Designing a minibinder for the β-strand face of a Mycobacteroides protein

An exposed β-sheet poses a mixed chemical problem. Its nonpolar side chains reward burial, while the charges, hydroxyls and backbone groups among them need new partners if water is taken away. A helical binder has to meet both demands with side chains of suitable reach and shape. Our target, a pyridoxamine 5'-phosphate oxidase family protein from Mycobacteroides, presents such a face to an 81-residue minibinder. Every structure and binding effect here comes from computation, not measurement.

Target sequence: MSVRGVDASGEPRHTALDARQAWELLAMEGFGRMACSQDALPSIRVVNHIVDDGLIVVHTRLPSFEGTQSHLRRPTSVVVAYETDHISSEHRCGWSVVVTGLASPVTDPALIARYEERMGPWINAPKCSFISIAAEIVTGTRIHPPGER

Starting binder: GRYRRLRRALMAQVRQALRKTKDPELRRFLRELLRELEEEDRTGSDDAKALVSAFFRMIGPEAEISGQKGAFAPLFAFARN

In the starting model, binder helix 1 lays L6 against target V79, G101, L102, E136 and I137, and its Q13 hydrogen-bonds to the backbone of target V79. Helix 3 brings F55 and F56 onto the region around target A81. Helix 4 sets F72 against target A35 and I44, and L75 against target E83. Replacements always refer to the binder, and each candidate is built on and compared with the current lead, the best design so far.

The first candidate, K20Y+F55M, is far less likely to bind, by the model. In the starting binder, K20 lies against target D39 and F55 covers target V79, V80 and A81. The candidate cannot be placed reliably, so its contacts are unknown. Losing a positive charge beside an aspartate could hurt, as could trading a broad ring for a flexible chain.

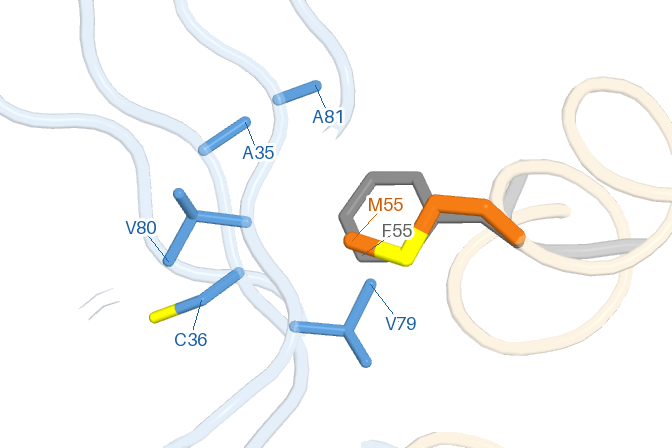
Binder replacement F55M, with the old side chain in gray, the new one in orange, and target A35, C36, V79, V80 and A81 in blue. In every panel, a dashed line is a polar contact in that particular model; the description keeps to bonds found in a majority of the models.

L10R+E62M scores far below the starting design. Binder L10 only grazes target V79, and binder E62 rests on target P42. The model finds no dependable arrangement after the change. Arginine may be poorly tolerated near a nonpolar strand, but its effect cannot be separated from that of the methionine.

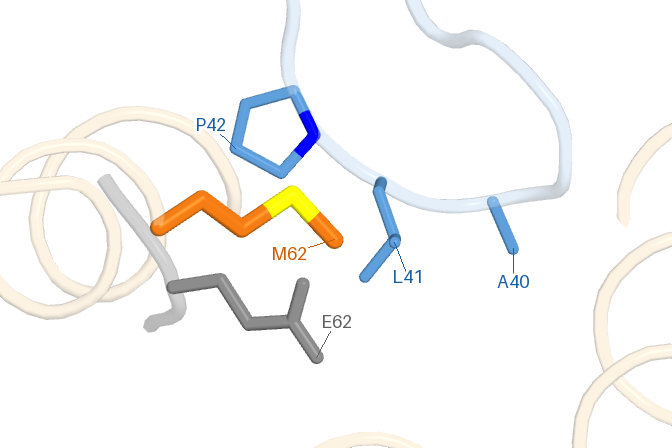
Binder replacement E62M beside target A40, L41 and P42.

Q16R+P74R is predicted to bind better and becomes the current lead. On helix 1, Q16 hardly reaches target D39 and L72. The longer, charged R16 forms a salt bridge with target D39, lies against L72 and hydrogen-bonds to the backbone of R73 in the same target loop. Binder position 74 has no stable contact before or after, although removing a proline may regularize helix 4. Nearby, binder L75 gains target R33 and binder F76 gains target A35 and A81, while on helix 1, A17 loses target A40. Either replacement could contribute.

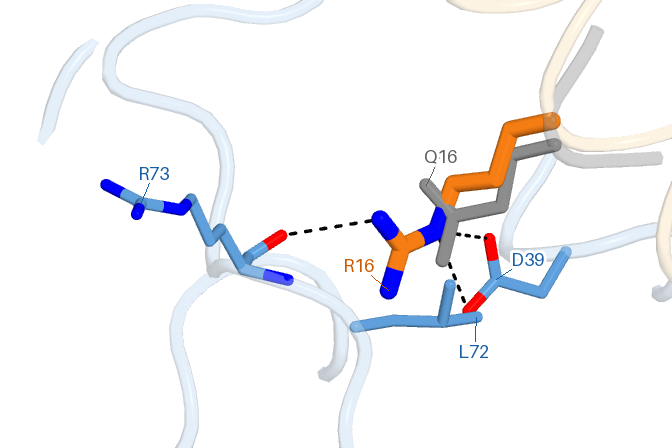
Binder replacement Q16R with target D39, L72 and R73.

E32D+I59L+F78V is superior by the score, and all three replacements carry forward. Binder position 32, on helix 2, stays out of steady contact. At binder position 59, leucine keeps target S37 but gives up C36. In the preceding lead, F78 touches target H14, S96, T141 and I143, whereas the smaller V78 lies along target S96, V97, V98, G140 and T141. Binder V78 and A79 also gain backbone hydrogen bonds to target T139, though binder L75 and F76 lose some packing. Removing the ring may let the main chain approach the strand, but this candidate does not isolate that effect.

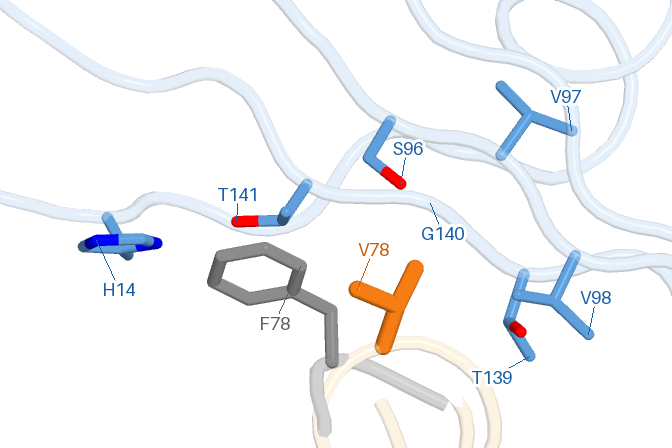
Binder replacement F78V among target H14, S96, V97, V98, T139, G140 and T141.

L10R+R16V+F72Q is predicted to be very harmful. In the current lead, L10 skims target V79, R16 now only brushes target Q69, R73 and P75, and F72 covers target A35, P42 and I44. No trustworthy complex emerges for the candidate. A polar amide seems a poor substitute for a ring on that nonpolar patch, though L10R, present in an earlier loss, is also suspect.

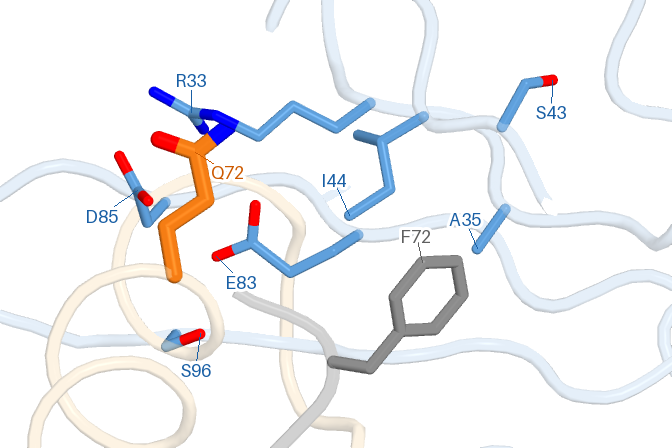
Binder replacement F72Q, laid onto the earlier design's pose, near target R33, A35, S43, I44 and E83.

S66V+L75I scores below the current lead. Binder V66 sits against target P42, which serine scarcely reaches, and binder I75 keeps the leucine's contact with target E83 while adding V98. The added contacts do not explain the decline. One possibility is that these β-branched side chains suit their helices poorly.

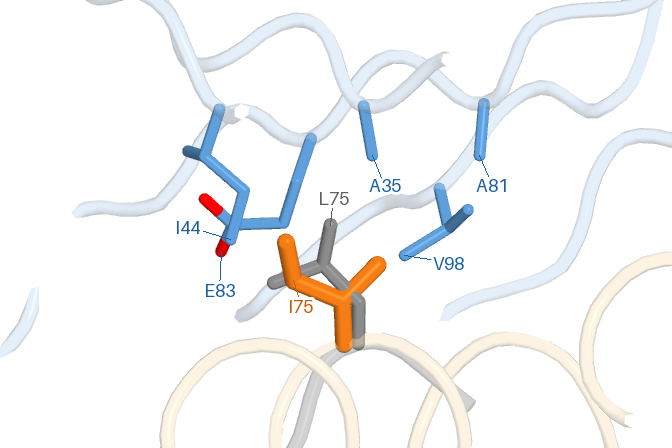
Binder replacement L75I with target A35, I44, A81, E83 and V98.

V52K+A71E is more likely to bind, by the model, and takes over as the current lead. On helix 3, V52 presses against target T100 and I137, whereas K52 hydrogen-bonds to target T139. Binder position 71 only grazes target I44 with either side chain. Binder Q13 gains a hydrogen bond to the backbone of target S37, and binder A17 and L51 meet target A40 and I137, respectively. Binder V78 loses some packing and its backbone bond to target T139. Lysine plausibly suits this threonine-bearing edge by offering a donor on a long arm, though the gain belongs to the pair.

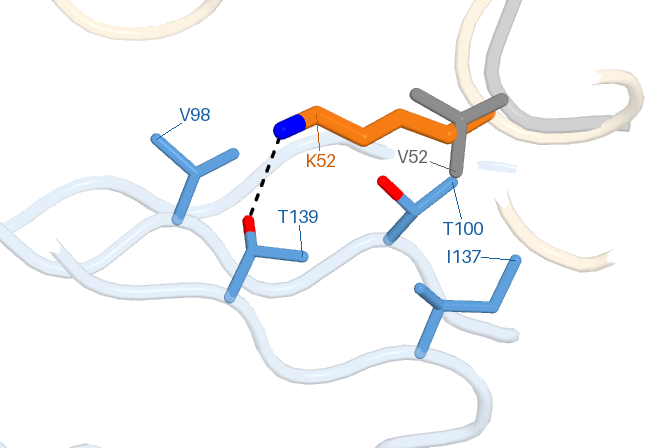
Binder replacement V52K with target V98, T100, I137 and T139.

R5E+A48Q is predicted to bind much worse. Binder position 5 touches target L102 before and after, and binder position 48 likewise stays on target I137, so the contacts leave the loss unexplained. Reversing a charge in the vicinity of target E136 may be unfavorable, or glutamine may crowd a space suited to alanine.

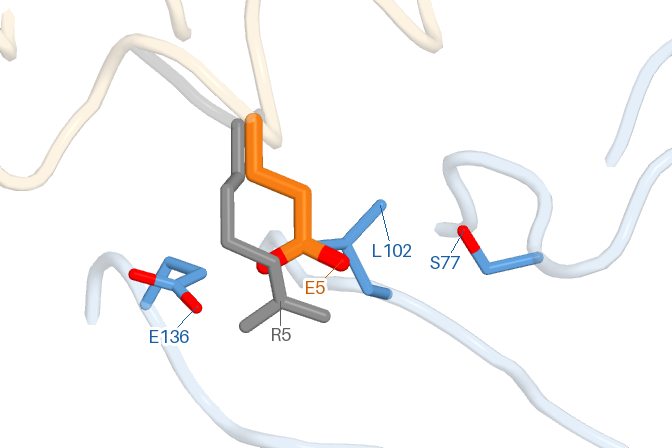
Binder replacement R5E near target S77, L102 and E136.

E62V+R74H is predicted to be harmless but no improvement, so the current lead stays. Binder V62 gives up the glutamate's hydrogen bond to target S37 while remaining on target A40 and P42. Binder R74 by now forms a salt bridge with target D85, but it also lies against the like-charged target R33. Histidine stays against that arginine and hydrogen-bonds to target R33, E83 and D85. Those bonds and reduced repulsion may offset the lost salt bridge.

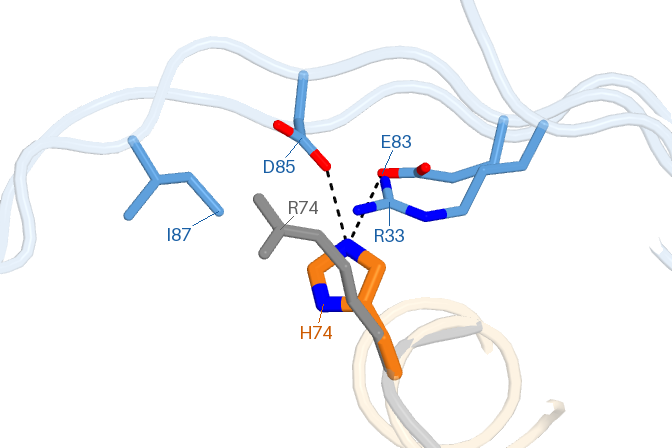
Binder replacement R74H with target R33, E83, D85 and I87.

R16Q+M58F is far inferior by the score. In the current lead, R16 again forms its salt bridge with target D39, whereas glutamine holds no lasting contact. Binder position 58 meets target S37 as either methionine or phenylalanine. The binder shifts, and its Q13 loses the bond to the backbone of target S37. Binder K20 picks up a salt bridge to target D39 without rescuing the result. This fits a useful role for the arginine, although the new ring could also drive the shift.

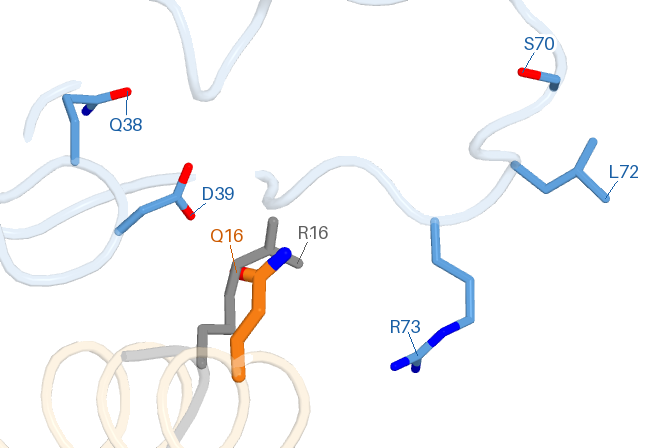
Binder replacement R16Q with target Q38, D39, S70, L72 and R73.

With F72W+N81S, the design is much less likely to bind, by the model. Binder F72 lies on target P42, S43 and I44, and tryptophan exchanges the proline contact for target A35. The binder's terminal residue remains marginal in either form. Elsewhere, binder L51 and F56 lose target I137 and V98, respectively, and binder E62 loses its bond to target S37, despite new helix 1 contacts with target D39. The larger ring may disturb the seating of helix 3.

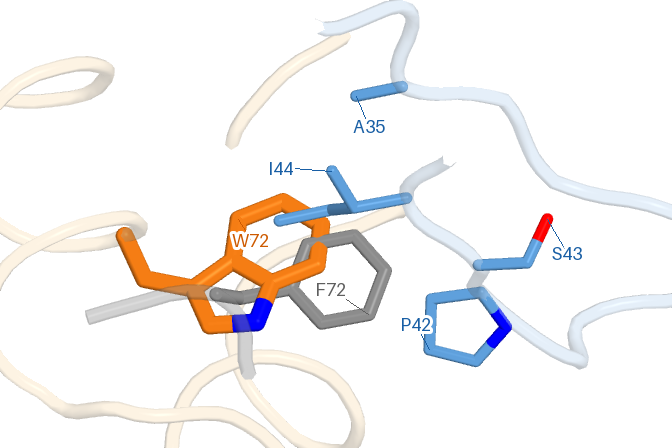
Binder replacement F72W with target A35, P42, S43 and I44.

L26S+R74E+L75I scores far below the current lead. Binder S26 loses the leucine's faint contact with target A40. Binder E74 has no steady partner, forfeiting the salt bridge to target D85, and may be repelled by the acidic patch. Where binder L75 rests on target I44 and E83, isoleucine merely skims the surface. Helix 4 appears to loosen, and serine could also weaken the binder's own fold.

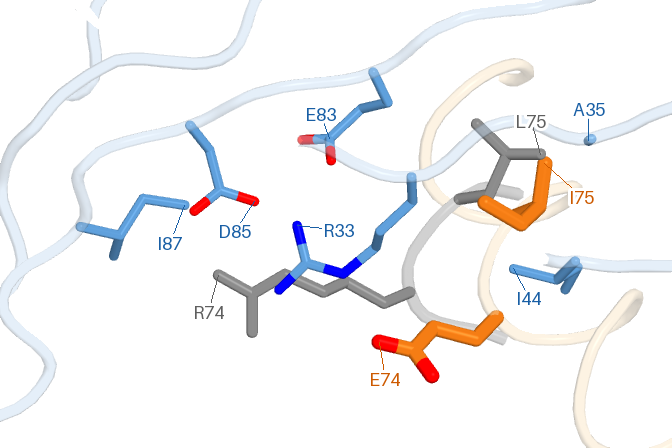
Binder replacements L75I and R74E with target R33, A35, I44, E83, D85 and I87.

L59E+S66Y is predicted to be strongly harmful. Both positions lie on helix 3, with L59 lightly touching target A35, C36, S37 and P42, and S66 just reaching that proline. The model cannot settle on a placement for the candidate. Light contact need not mean free space: the carboxylate might lose water without gaining a partner, and tyrosine might not fit.

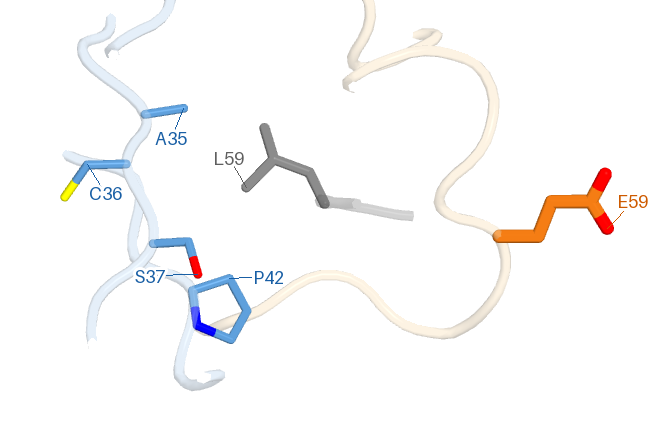
Binder replacement L59E, laid onto the earlier design's pose, with target A35, C36, S37 and P42.

Y3Q+Q13I+E71K is predicted to bind far worse. Binder Y3 leans on target I137, and binder E71 is marginal beside target I44. Binder Q13 lies against target V78 and V79 and hydrogen-bonds to the backbones of target S37 and V79. The candidate has no reliable bound structure. Isoleucine cannot make those side-chain bonds, which offers a reasonable but unisolated explanation.

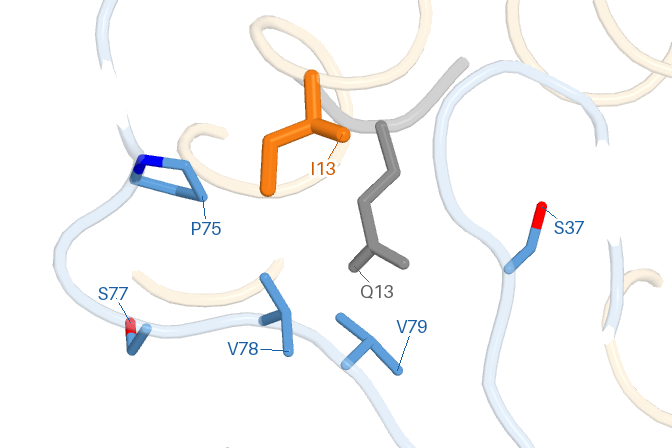
Binder replacement Q13I, laid onto the earlier design's pose, with target S37, P75, S77, V78 and V79.

D46N+E62L scores about level with the current lead and is not kept. Binder position 46 sits in a loop and makes no stable target contact either way. Binder L62 stays on target A40 and P42 without the hydrogen bond to target S37. As with valine, the result suggests that this bond is dispensable when the packing remains.

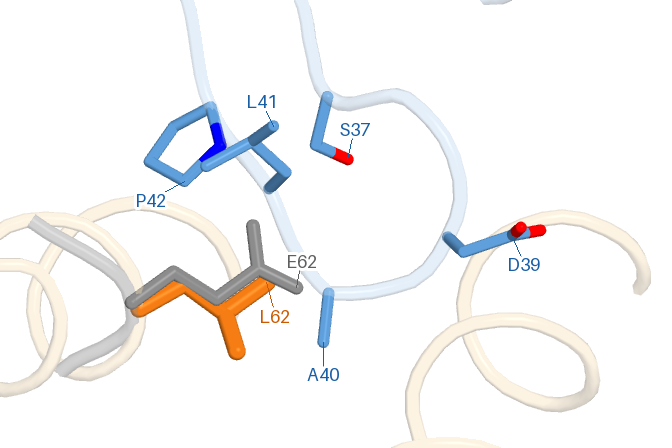
Binder replacement E62L with target S37, D39, A40, L41 and P42.

R19L+E62Q is about as likely to bind as the current lead, by the model, and the lead stands. Binder L19 settles against target L72, which arginine only brushes, with no evident net benefit. Binder Q62 preserves both the bond to target S37 and the packing on target A40 and P42, so the glutamate's charge appears unnecessary.

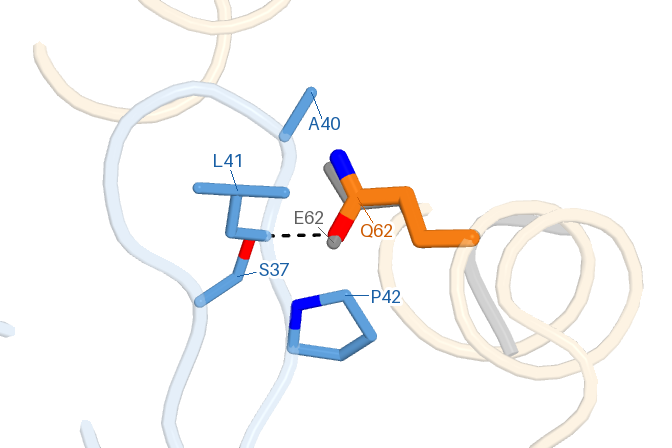
Binder replacement E62Q with target S37, A40, L41 and P42.

By the score, L10F+E62N is greatly inferior. Binder F10, like leucine, only grazes target V79. Binder N62 keeps none of the glutamate's contacts, and binder Q13, R74 and L75 each lose some packing. Asparagine may lack both the reach of glutamine and the nonpolar surface of valine or leucine. Alternatively, the added ring may disrupt packing within the binder.

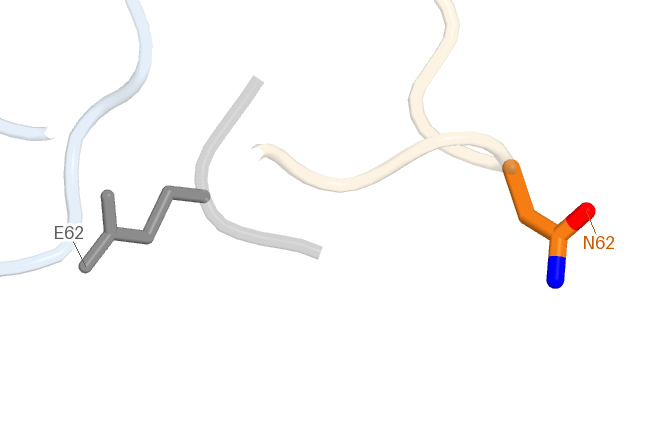
Binder replacement E62N, with the old binder laid onto the new pose and no target residue close enough to draw.

L6F+A9L is predicted to bind much worse. Binder F6 retains most of the leucine's partners but exchanges target I137 for T100. Binder L9 presses on target S77 and L102, which alanine hardly reaches. Contacts also change elsewhere, with binder L51 leaving target I137 and binder K52 meeting it. These contacts give no clear cause, but the extra bulk may spoil the fit of helix 1 against the strands.

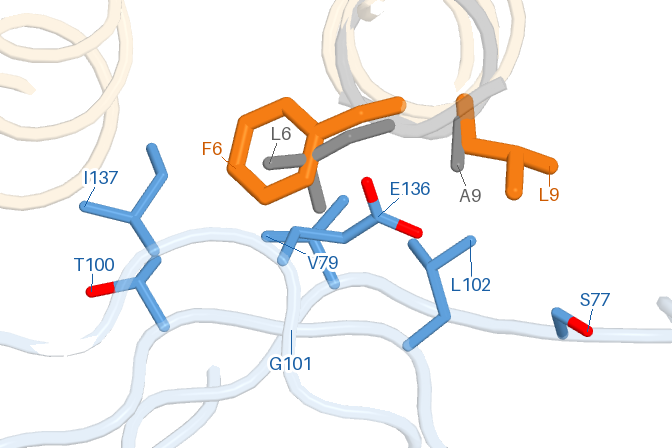
Binder replacements L6F and A9L with target S77, V79, T100, G101, L102, E136 and I137.

The best design overall is the lead that emerges from V52K+A71E. It carries Q16R+E32D+V52K+I59L+A71E+P74R+F78V, is predicted to bind far better than the start, and has a confidently modelled interface.

Final binder: GRYRRLRRALMAQVRRALRKTKDPELRRFLRDLLRELEEEDRTGSDDAKALKSAFFRMLGPEAEISGQKGEFARLFAVARN

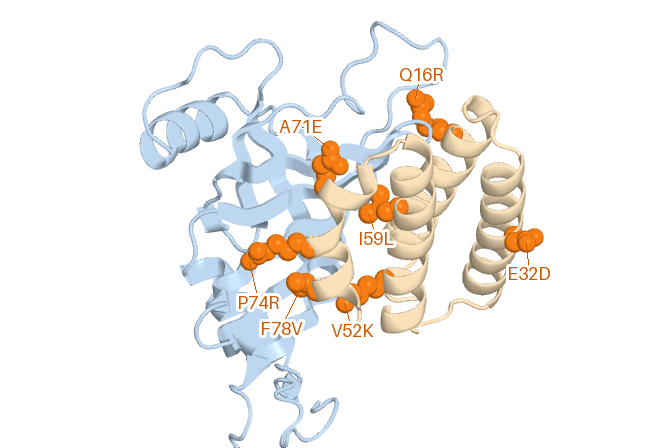
The whole final complex, with the target in pale blue, the binder in pale orange and side chains that differ from the start as orange spheres.

What does this target want? Because every candidate combines replacements, preferences at single positions remain inferences. The predictions favor a closely fitted nonpolar center: binder L6 between target V79, L102 and I137, binder F55 and F56 around target A81, and binder F72 and L75 around target I44. A compact valine at binder position 78 belongs to a favored combination.

Around that center, they favor polar side chains that reach specific partners. Binder Q13 bonds to the target backbone, binder R16 pairs with target D39, and binder K52 bonds to target T139. Binder position 74 accepts arginine or histidine beside target D85. Binder position 62 accepts glutamate, glutamine, valine or leucine, all of which stay against target A40 and P42.

The predictions disfavor combinations that add bulk at binder positions 6, 9, 10, 48, 58, 66 or 72, introduce glutamate at 5, 59 or 74, or place isoleucine at 75 or asparagine or methionine at 62. The same holds for those that remove the binder's rings at 55 or 72, its amide at 13 or its arginine at 16. On this face, the model appears to reward fit and well-placed polar groups more than extra contact alone.